The target was the transcriptional repressor RbsR: MTSDFEFGGGFSAMQQLLALPQRPQAVFVGNDAMAVGAYQALYQAGLQIPQDMALVGYDDIELARYMTPPLTTIHQPKDELGELAIDVLIHRMADPQQIQQRVQLTPELVVRGSA

The starting nanobody (VHH), numbered sequentially along its chain, was: QVQLVESGGGLVQPGGSLRLSCAASGSIFSSNVMGWYRQAPGKQRELVAHIHPDGRTNYADSVKGRFTISRDNAKNTVYLQMNSLKPEDTAVYYCNERGYLGGFLLRSDNGALDSWGQGTQVTVSS

This is the structural model for those sequences.
């Protein structure tokens, strides 16, 4: 029951985001299961992760490693780390060297291919 | 629909103090980042301070040590205590809540996806 809401919820929420006049450059998805649904919505829209939208998940579930691309997420997280992770990843687009240093300072952030 | 209403602006002499308030409604206030930005005439809007749900704060260098951001989650209100005011602090001050939709927190470079108040004028002049 809960996991069905998370997958479908992530899909529906991403569809709403894609309908906005200005698409976000990056999103923090409330948990990795919602990211699965978000991935499908982006795929159906013909958009690429992270090039068209970066995504960061939450919890580091097993599936996160096997998504395409593998999902950047937070292992054993606190809420503030999700916002820091998004800020780090948005700045990655502008200055890759500074982003690499900030990533090294956030060990709970598990960097994969979605960001 | 999120609504952010600022108050507390006004005219003050250099060295004086003001306290800005921002009341939020229709918001996930206690679970989200709240902030204050300012825009002086002819300049770009700039960050002043923001405060996270856990109370962690961040300040622009130009206001560190003089301004304090705080929040009262029971009242859904964020405050900016401004001390030792200088003429360069003259601006319209805007309350800000990070954008969110469907459980997602949203990020864009220009804050276009965030919620913004109407602004309150602060004028520091002798």
């Amino acid at each position: 029951m809960t996991s069905d809401f998370e997958f479908g919820g992530g899909f529906s929420a991403m569809q709403q985001l894609l309908a906005l006049p200005q698409r976000p450059q990056a999103v923090f998805v409330g948990n990795d299961a919602m990211a699965v649904g978000a991935y499908q919505a982006l795929y159906q829209a013909g958009l690429q992760i992270p090039q068209d939208m970066a995504l960061v998940g939450y919890d580091d579930i097993e599936l996160a490693r096997y998504m395409t691309p593998p999902l950047t997420t937070i292992h054993q997280p606190k809420d503030e780390l999700g916002e820091l992770a998004i800020d780090v990843l948005i700045h990655r687009m502008a200055d890759p060297q500074q982003i690499q240093q900030r990533v090294q300072l956030t060990p709970e952030l598990v960097v994969r291919g979605s960001a | 629909q999120v609504q952010l209403v600022e108050s507390g602006g006004g005219l003050v002499q250099p060295g004086g103090s003001l306290r800005l308030s921002c009341a939020a409604s229709g918001s996930i206030f206690s679970s989200n980042v709240m902030g204050w930005y300012r825009q002086a005439p002819g300049k770009q809007r700039e960050l002043v301070a923001h405060i996270h749900p856990d109370g962690r704060t961040n300040y622009a260098d130009s206001v560190k040590g003089r301004f304090t951001i705080s929040r009262d989650n029971a009242k859904n209100t964020v405050y900016l205590q401004m001390n030792s005011l200088k003429p360069e602090d003259t601006a319209v001050y805007y309350c800000n809540e990070r954008g969110y939709l469907g459980g997602f927190l949203l990020r864009s470079d220009n804050g276009a996806l965030d919620s913004w108040g109407q602004g309150t004028q602060v004028t520091v002049s002798s």

All structures and outcomes here were computed, not measured.

## Variant 1: D54I, G102N, F104Y, L105S

In the binder's CDR3, Phe104 occupied a largely hydrophobic target pocket including Ala13, Met14, Leu17 and Val27. Leu105 lay against target Phe28 and Glu83, with a backbone hydrogen bond to Phe28. Gly102 and CDR2's Asp54 only grazed the target.

Carrying these mutations, the binder was predicted to bind worse than the starting design, which remained the running best. No reliable pose emerged. Adding hydroxyls to hydrophobic contacts may have hurt, but no single mutation could be blamed.

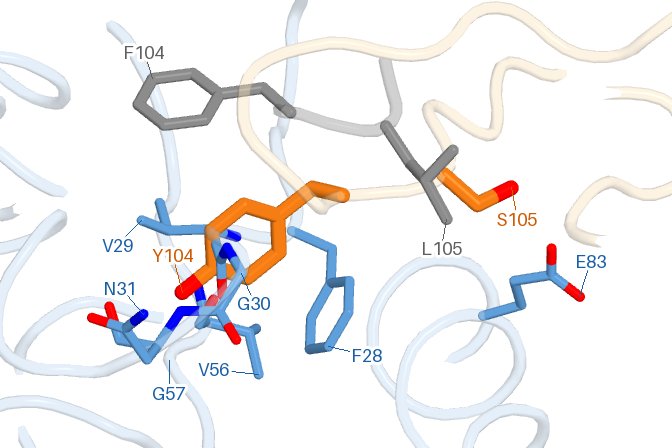
F104Y and L105S overlaid on the earlier pose near target Phe28, Val29 and Glu83, with old side chains gray, new ones orange and target residues blue. Only one of the repeated predictions is pictured each time, with dashes for its possible hydrogen bonds; the text counts only contacts that most of the models share.

## Variant 2: A112L

Ala112 in CDR3 just brushed target Gln22. Relative to the running best, A112L was predicted to be detrimental to binding. The variant could not be placed confidently, and so slight an original contact did not explain the loss.

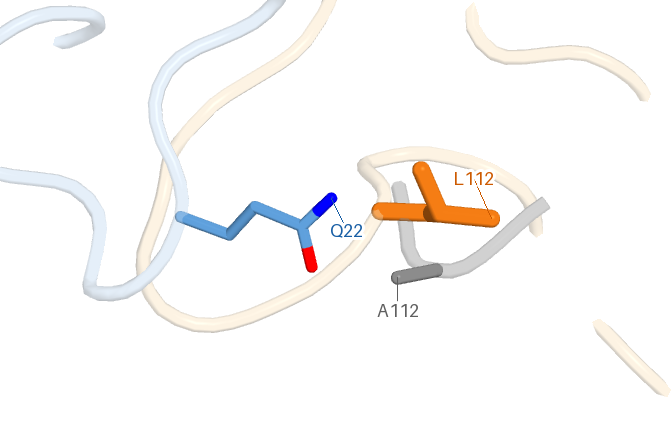
A112L overlaid on the earlier pose beside target Gln22.

## Variant 3: F104L

This mutation swapped the binder's pocket-filling ring for a smaller, still hydrophobic side chain. The sequence containing F104L was predicted to bind more loosely than the running best. Its pose was uncertain. Hydrophobicity alone seemed insufficient, perhaps because leucine could not span the pocket as phenylalanine did.

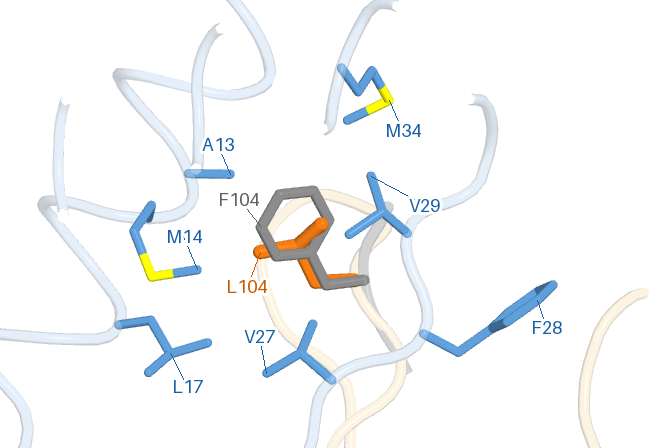
F104L among target Ala13, Met14, Leu17, Val27 and Met34.

## Variant 4: D54V, F104N, R107S, N110G

Besides Asp54 and Phe104, this variant replaced binder Arg107, which paired with the backbone of target Gln25 and Ala26, touched Ile86 and Ile90, and formed a salt bridge with Asp87. Binder Asn110 had hydrogen-bonded to target Gln22.

With these mutations, modelled binding was worse than for the running best, and no dependable pose was found. Polar asparagine in the hydrophobic pocket was one plausible cause among several.

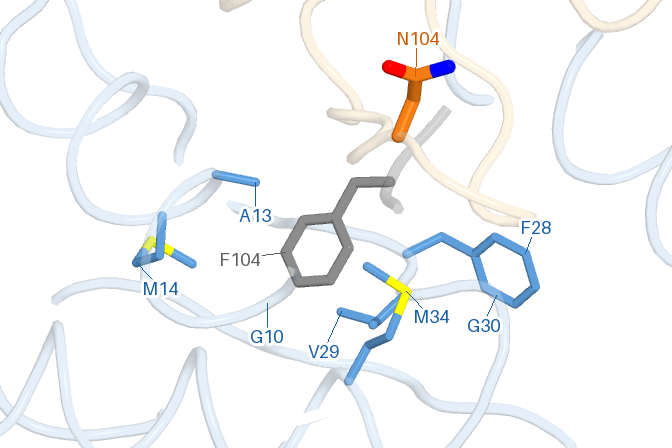
F104N near target Gly10, Ala13, Met14, Val29 and Met34.

## Variant 5: V33T, G103A, F104D, L105N

Val33 in CDR1 rested against target Glu83, while binder Gly103 skimmed target Phe28 and Gly30. The hydrophobic contact residues Phe104 and Leu105 both became polar.

Together, the mutations were expected to harm binding relative to the running best. There was no trustworthy pose to inspect. Burying aspartate in the pocket would probably be costly, though its effect was not isolated.

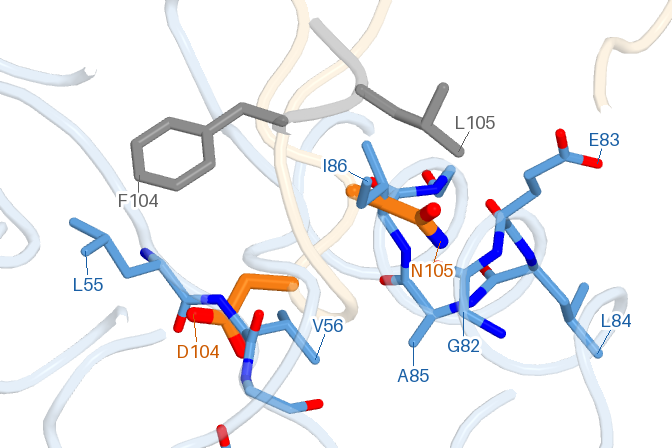
F104D and L105N overlaid on the earlier pose, with target Val56, Glu83, Ile86 and Asp87.

## Variant 6: N32S, D54Y, L106R, N110Y

Binder Leu106 nestled against target Leu17, Pro24 and Val27, and Asn110 bonded to target Gln22. Asn32 and Asp54 made glancing contact with target Glu83 and Glu80, respectively.

In the prediction, this sequence bound more loosely than the running best. Its placement was unresolved. Arginine's charge seemed ill suited to the nonpolar patch, although the other mutations may have contributed.

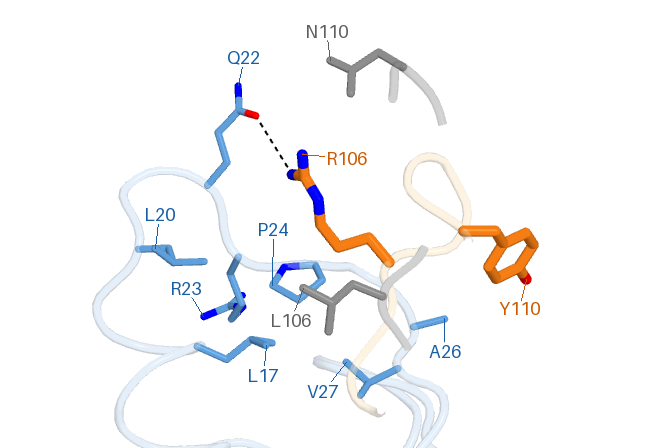
L106R and N110Y near target Leu17, Gln22, Pro24 and Val27.

## Variant 7: D54E

Binder Asp54, at the fringe near target Glu80, was lengthened without changing its charge. Carrying D54E, the binder was predicted to bind like the running best, and the mutation was not kept. Glu54 made no lasting contact, suggesting a peripheral position. Elsewhere, binder Leu101 picked up target Leu20.

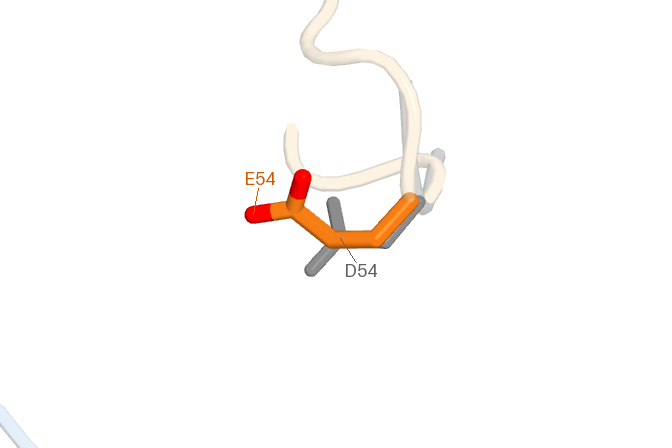
D54E with the old binder overlaid on the new pose and no target residue close enough to draw.

## Variant 8: L106N

Here the binder's leucine against target Leu17, Pro24 and Val27 became an amide of similar size. L106N was computed to be detrimental relative to the running best. No convincing pose resulted, possibly because those nonpolar side chains offered asparagine no hydrogen bonds in exchange for shedding water.

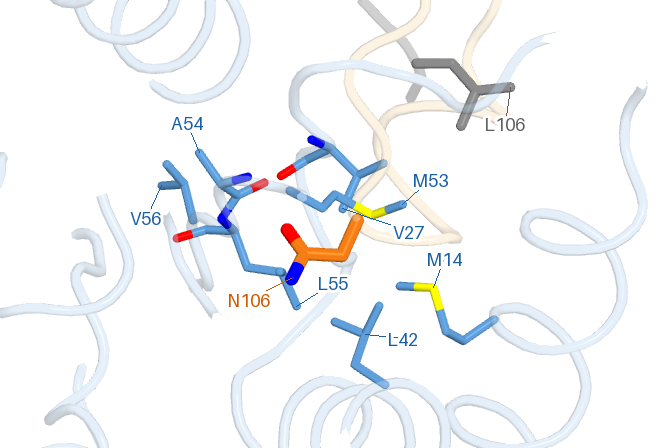
L106N overlaid on the earlier pose, with target Met14, Val27, Leu42 and Leu55.

## Variant 9: L106W

The same leucine, on the same target patch, became a large aromatic residue. The sequence containing L106W was expected to bind more loosely than the running best. It too lacked a reliable pose. With asparagine also disfavored, the patch appeared to need both hydrophobicity and modest size.

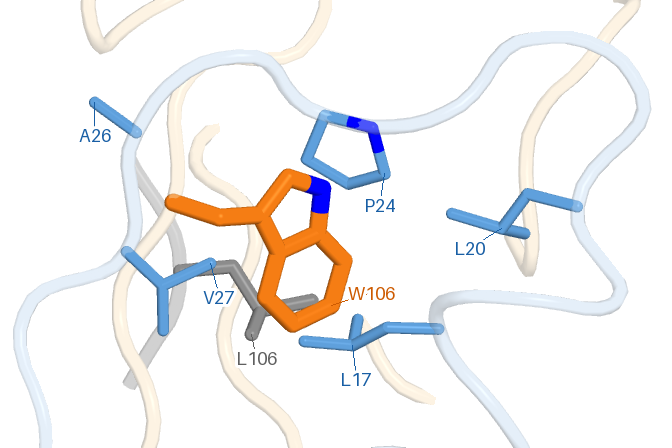
L106W near target Leu17, Leu20, Pro24 and Val27.

## Variant 10: V33S

Binder Val33, which leaned on target Glu83, became smaller and polar. With V33S, predicted binding was worse than for the running best, and the new contacts could not be established. Valine may have supplied useful packing or supported the binder's own loops.

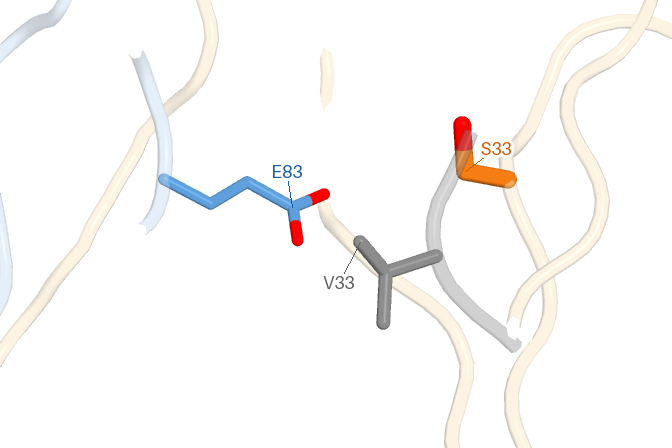
V33S beside target Glu83.

## Variant 11: D54Y

Tyrosine again replaced binder Asp54 near target Glu80, this time alone. D54Y was predicted to be neutral relative to the running best and was not carried forward. Tyr54 settled against target Asp79 without evident benefit. This suggested that the loss in variant 6 involved its other mutations.

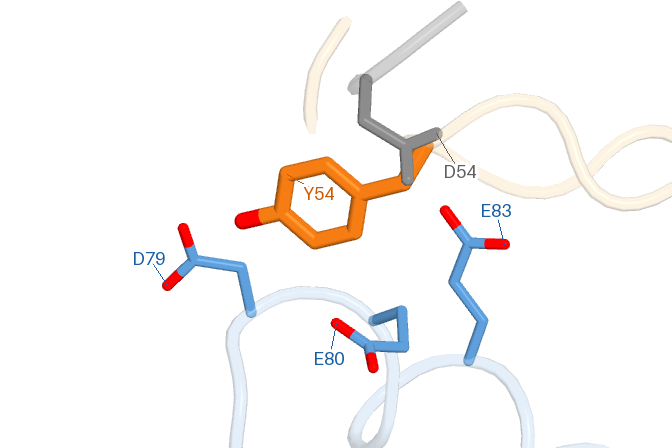
D54Y near target Asp79, Glu80 and Glu83.

## Variant 12: D54N, F104L

This variant removed the binder's charge near target Glu80 and again put leucine in place of the pocket phenylalanine. The sequence was modelled as binding more loosely than the running best, still the starting design. No clear pose emerged. F104L had already hurt alone, making it the likelier cause.

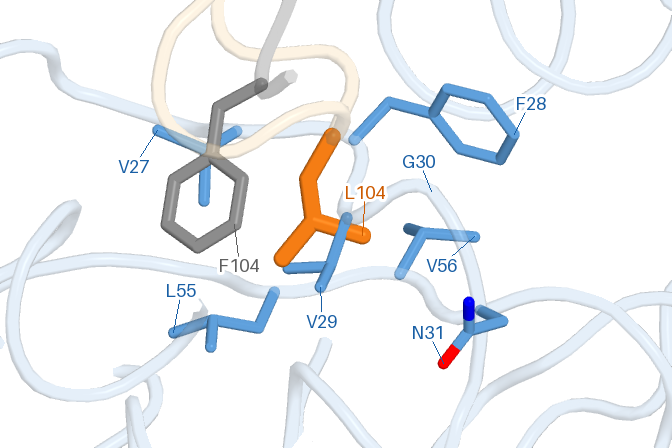
F104L overlaid on the earlier pose near target Val27, Phe28 and Val29.

## Variant 13: N110S, L113F

In CDR3, Asn110 hydrogen-bonded to target Gln22 and Leu113 touched target Pro24. Carrying both mutations, the binder was predicted to bind better and became the running best.

Ser110 had no stable contact, but Phe113 spread across target Gln22, Arg23 and Pro24. Binder Arg56 gained a salt bridge to target Glu80, while binder Asp109 lost a hydrogen bond to target Gln25. The ring's broader coverage plausibly helped, though neither mutation was tested alone.

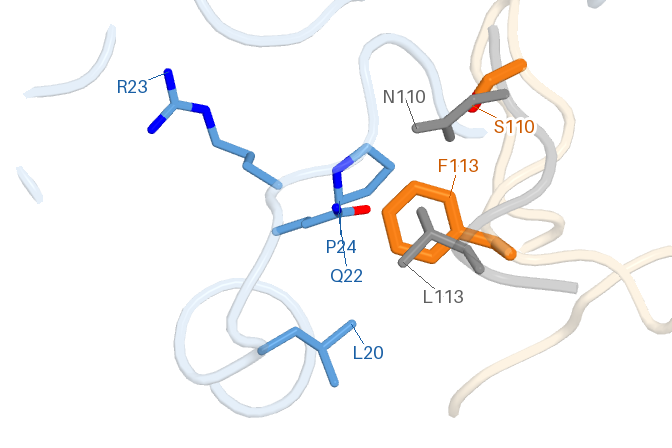
L113F and N110S near target Leu20, Gln22, Arg23 and Pro24.

## Variant 14: R107F

In the running best, binder Arg107 paired with the backbone of target Gln25 and Ala26 and touched Ala26, Ile86 and Ile90, without its original salt bridge. R107F was predicted to be strongly beneficial, and this variant became the running best.

Phe107 kept the backbone bonds and the packing against Ala26 and Ile90. The pose shifted: binder Ser110 bonded to target Gln22 and Phe113 reached target Leu20, while Arg56 lost target Glu80 and Phe104 lost target Met14. An uncharged ring probably suited this nonpolar surface better than flexible, charged arginine.

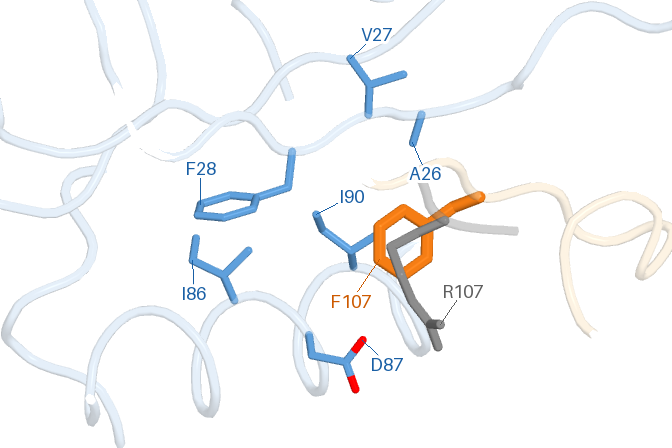
R107F near target Ala26, Ile86, Asp87 and Ile90.

## Variant 15: I28D, H52F, L101I, S110N

CDR1's Ile28 had no consistent target contact, and CDR2's His52 only grazed target Glu83. In CDR3, Leu101 lay against target Gln16, Leu17 and Leu20, and Ser110 bonded to target Gln22. The sequence containing these mutations was predicted to bind more tightly than the running best and replaced it.

Ile101 and the restored Asn110 kept the same partners, while Asp28 and Phe52 did not steadily engage the target. The contacts did not explain the gain.

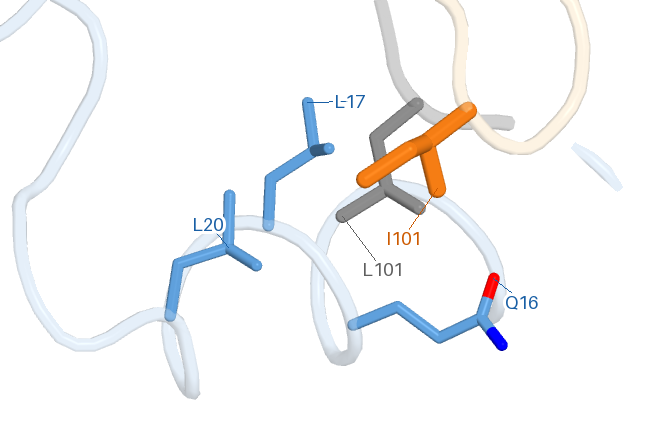
L101I against target Gln16, Leu17 and Leu20.

## What the predictions favored

The best design overall was variant 15, which differed from the start by I28D, H52F, L101I, R107F and L113F and was predicted to bind far better: QVQLVESGGGLVQPGGSLRLSCAASGSDFSSNVMGWYRQAPGKQRELVAHIFPDGRTNYADSVKGRFTISRDNAKNTVYLQMNSLKPEDTAVYYCNERGYIGGFLLFSDNGAFDSWGQGTQVTVSS

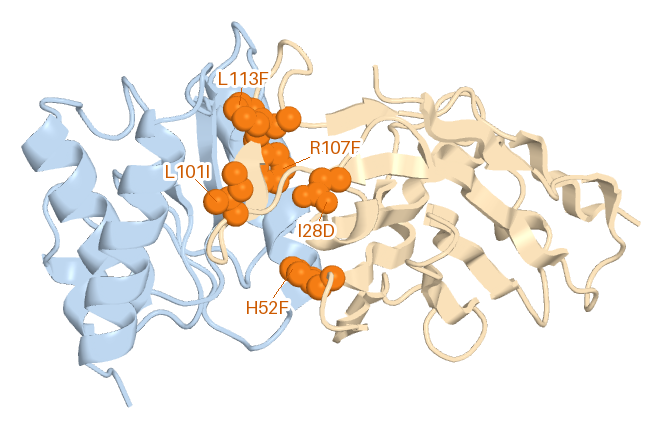
The final complex, with the target pale blue, the binder pale orange and side chains that differ from the start as orange spheres.

CDR3 carried most of the confidently predicted interface. Binder residues 105 and 107 made backbone hydrogen bonds to the target strand at Gln25, Ala26 and Phe28, with hydrophobic side chains packed around them. The predictions favored Phe104 in the pocket between helices and strand, medium-sized Leu106 against target Leu17 and Pro24, and especially phenylalanine over arginine at 107, beside target Ile90.

The favored design also had Leu105 on target Phe28, Ile101 by target Leu17, Phe113 over the target's Pro24 loop and Asn110 bonded to target Gln22, although none of these positions was varied alone. At the edge, binder Asn58 touched target Asp79 and Glu80, and framework Lys64 formed a salt bridge with Glu80 despite the nearby like charge of binder Asp61.

Binder position 54 tolerated glutamate or tyrosine without gain. The predictions argued against leucine at 104, asparagine or tryptophan at 106, serine at 33, and combinations that made the hydrophobic stretch from 104 to 106 more polar.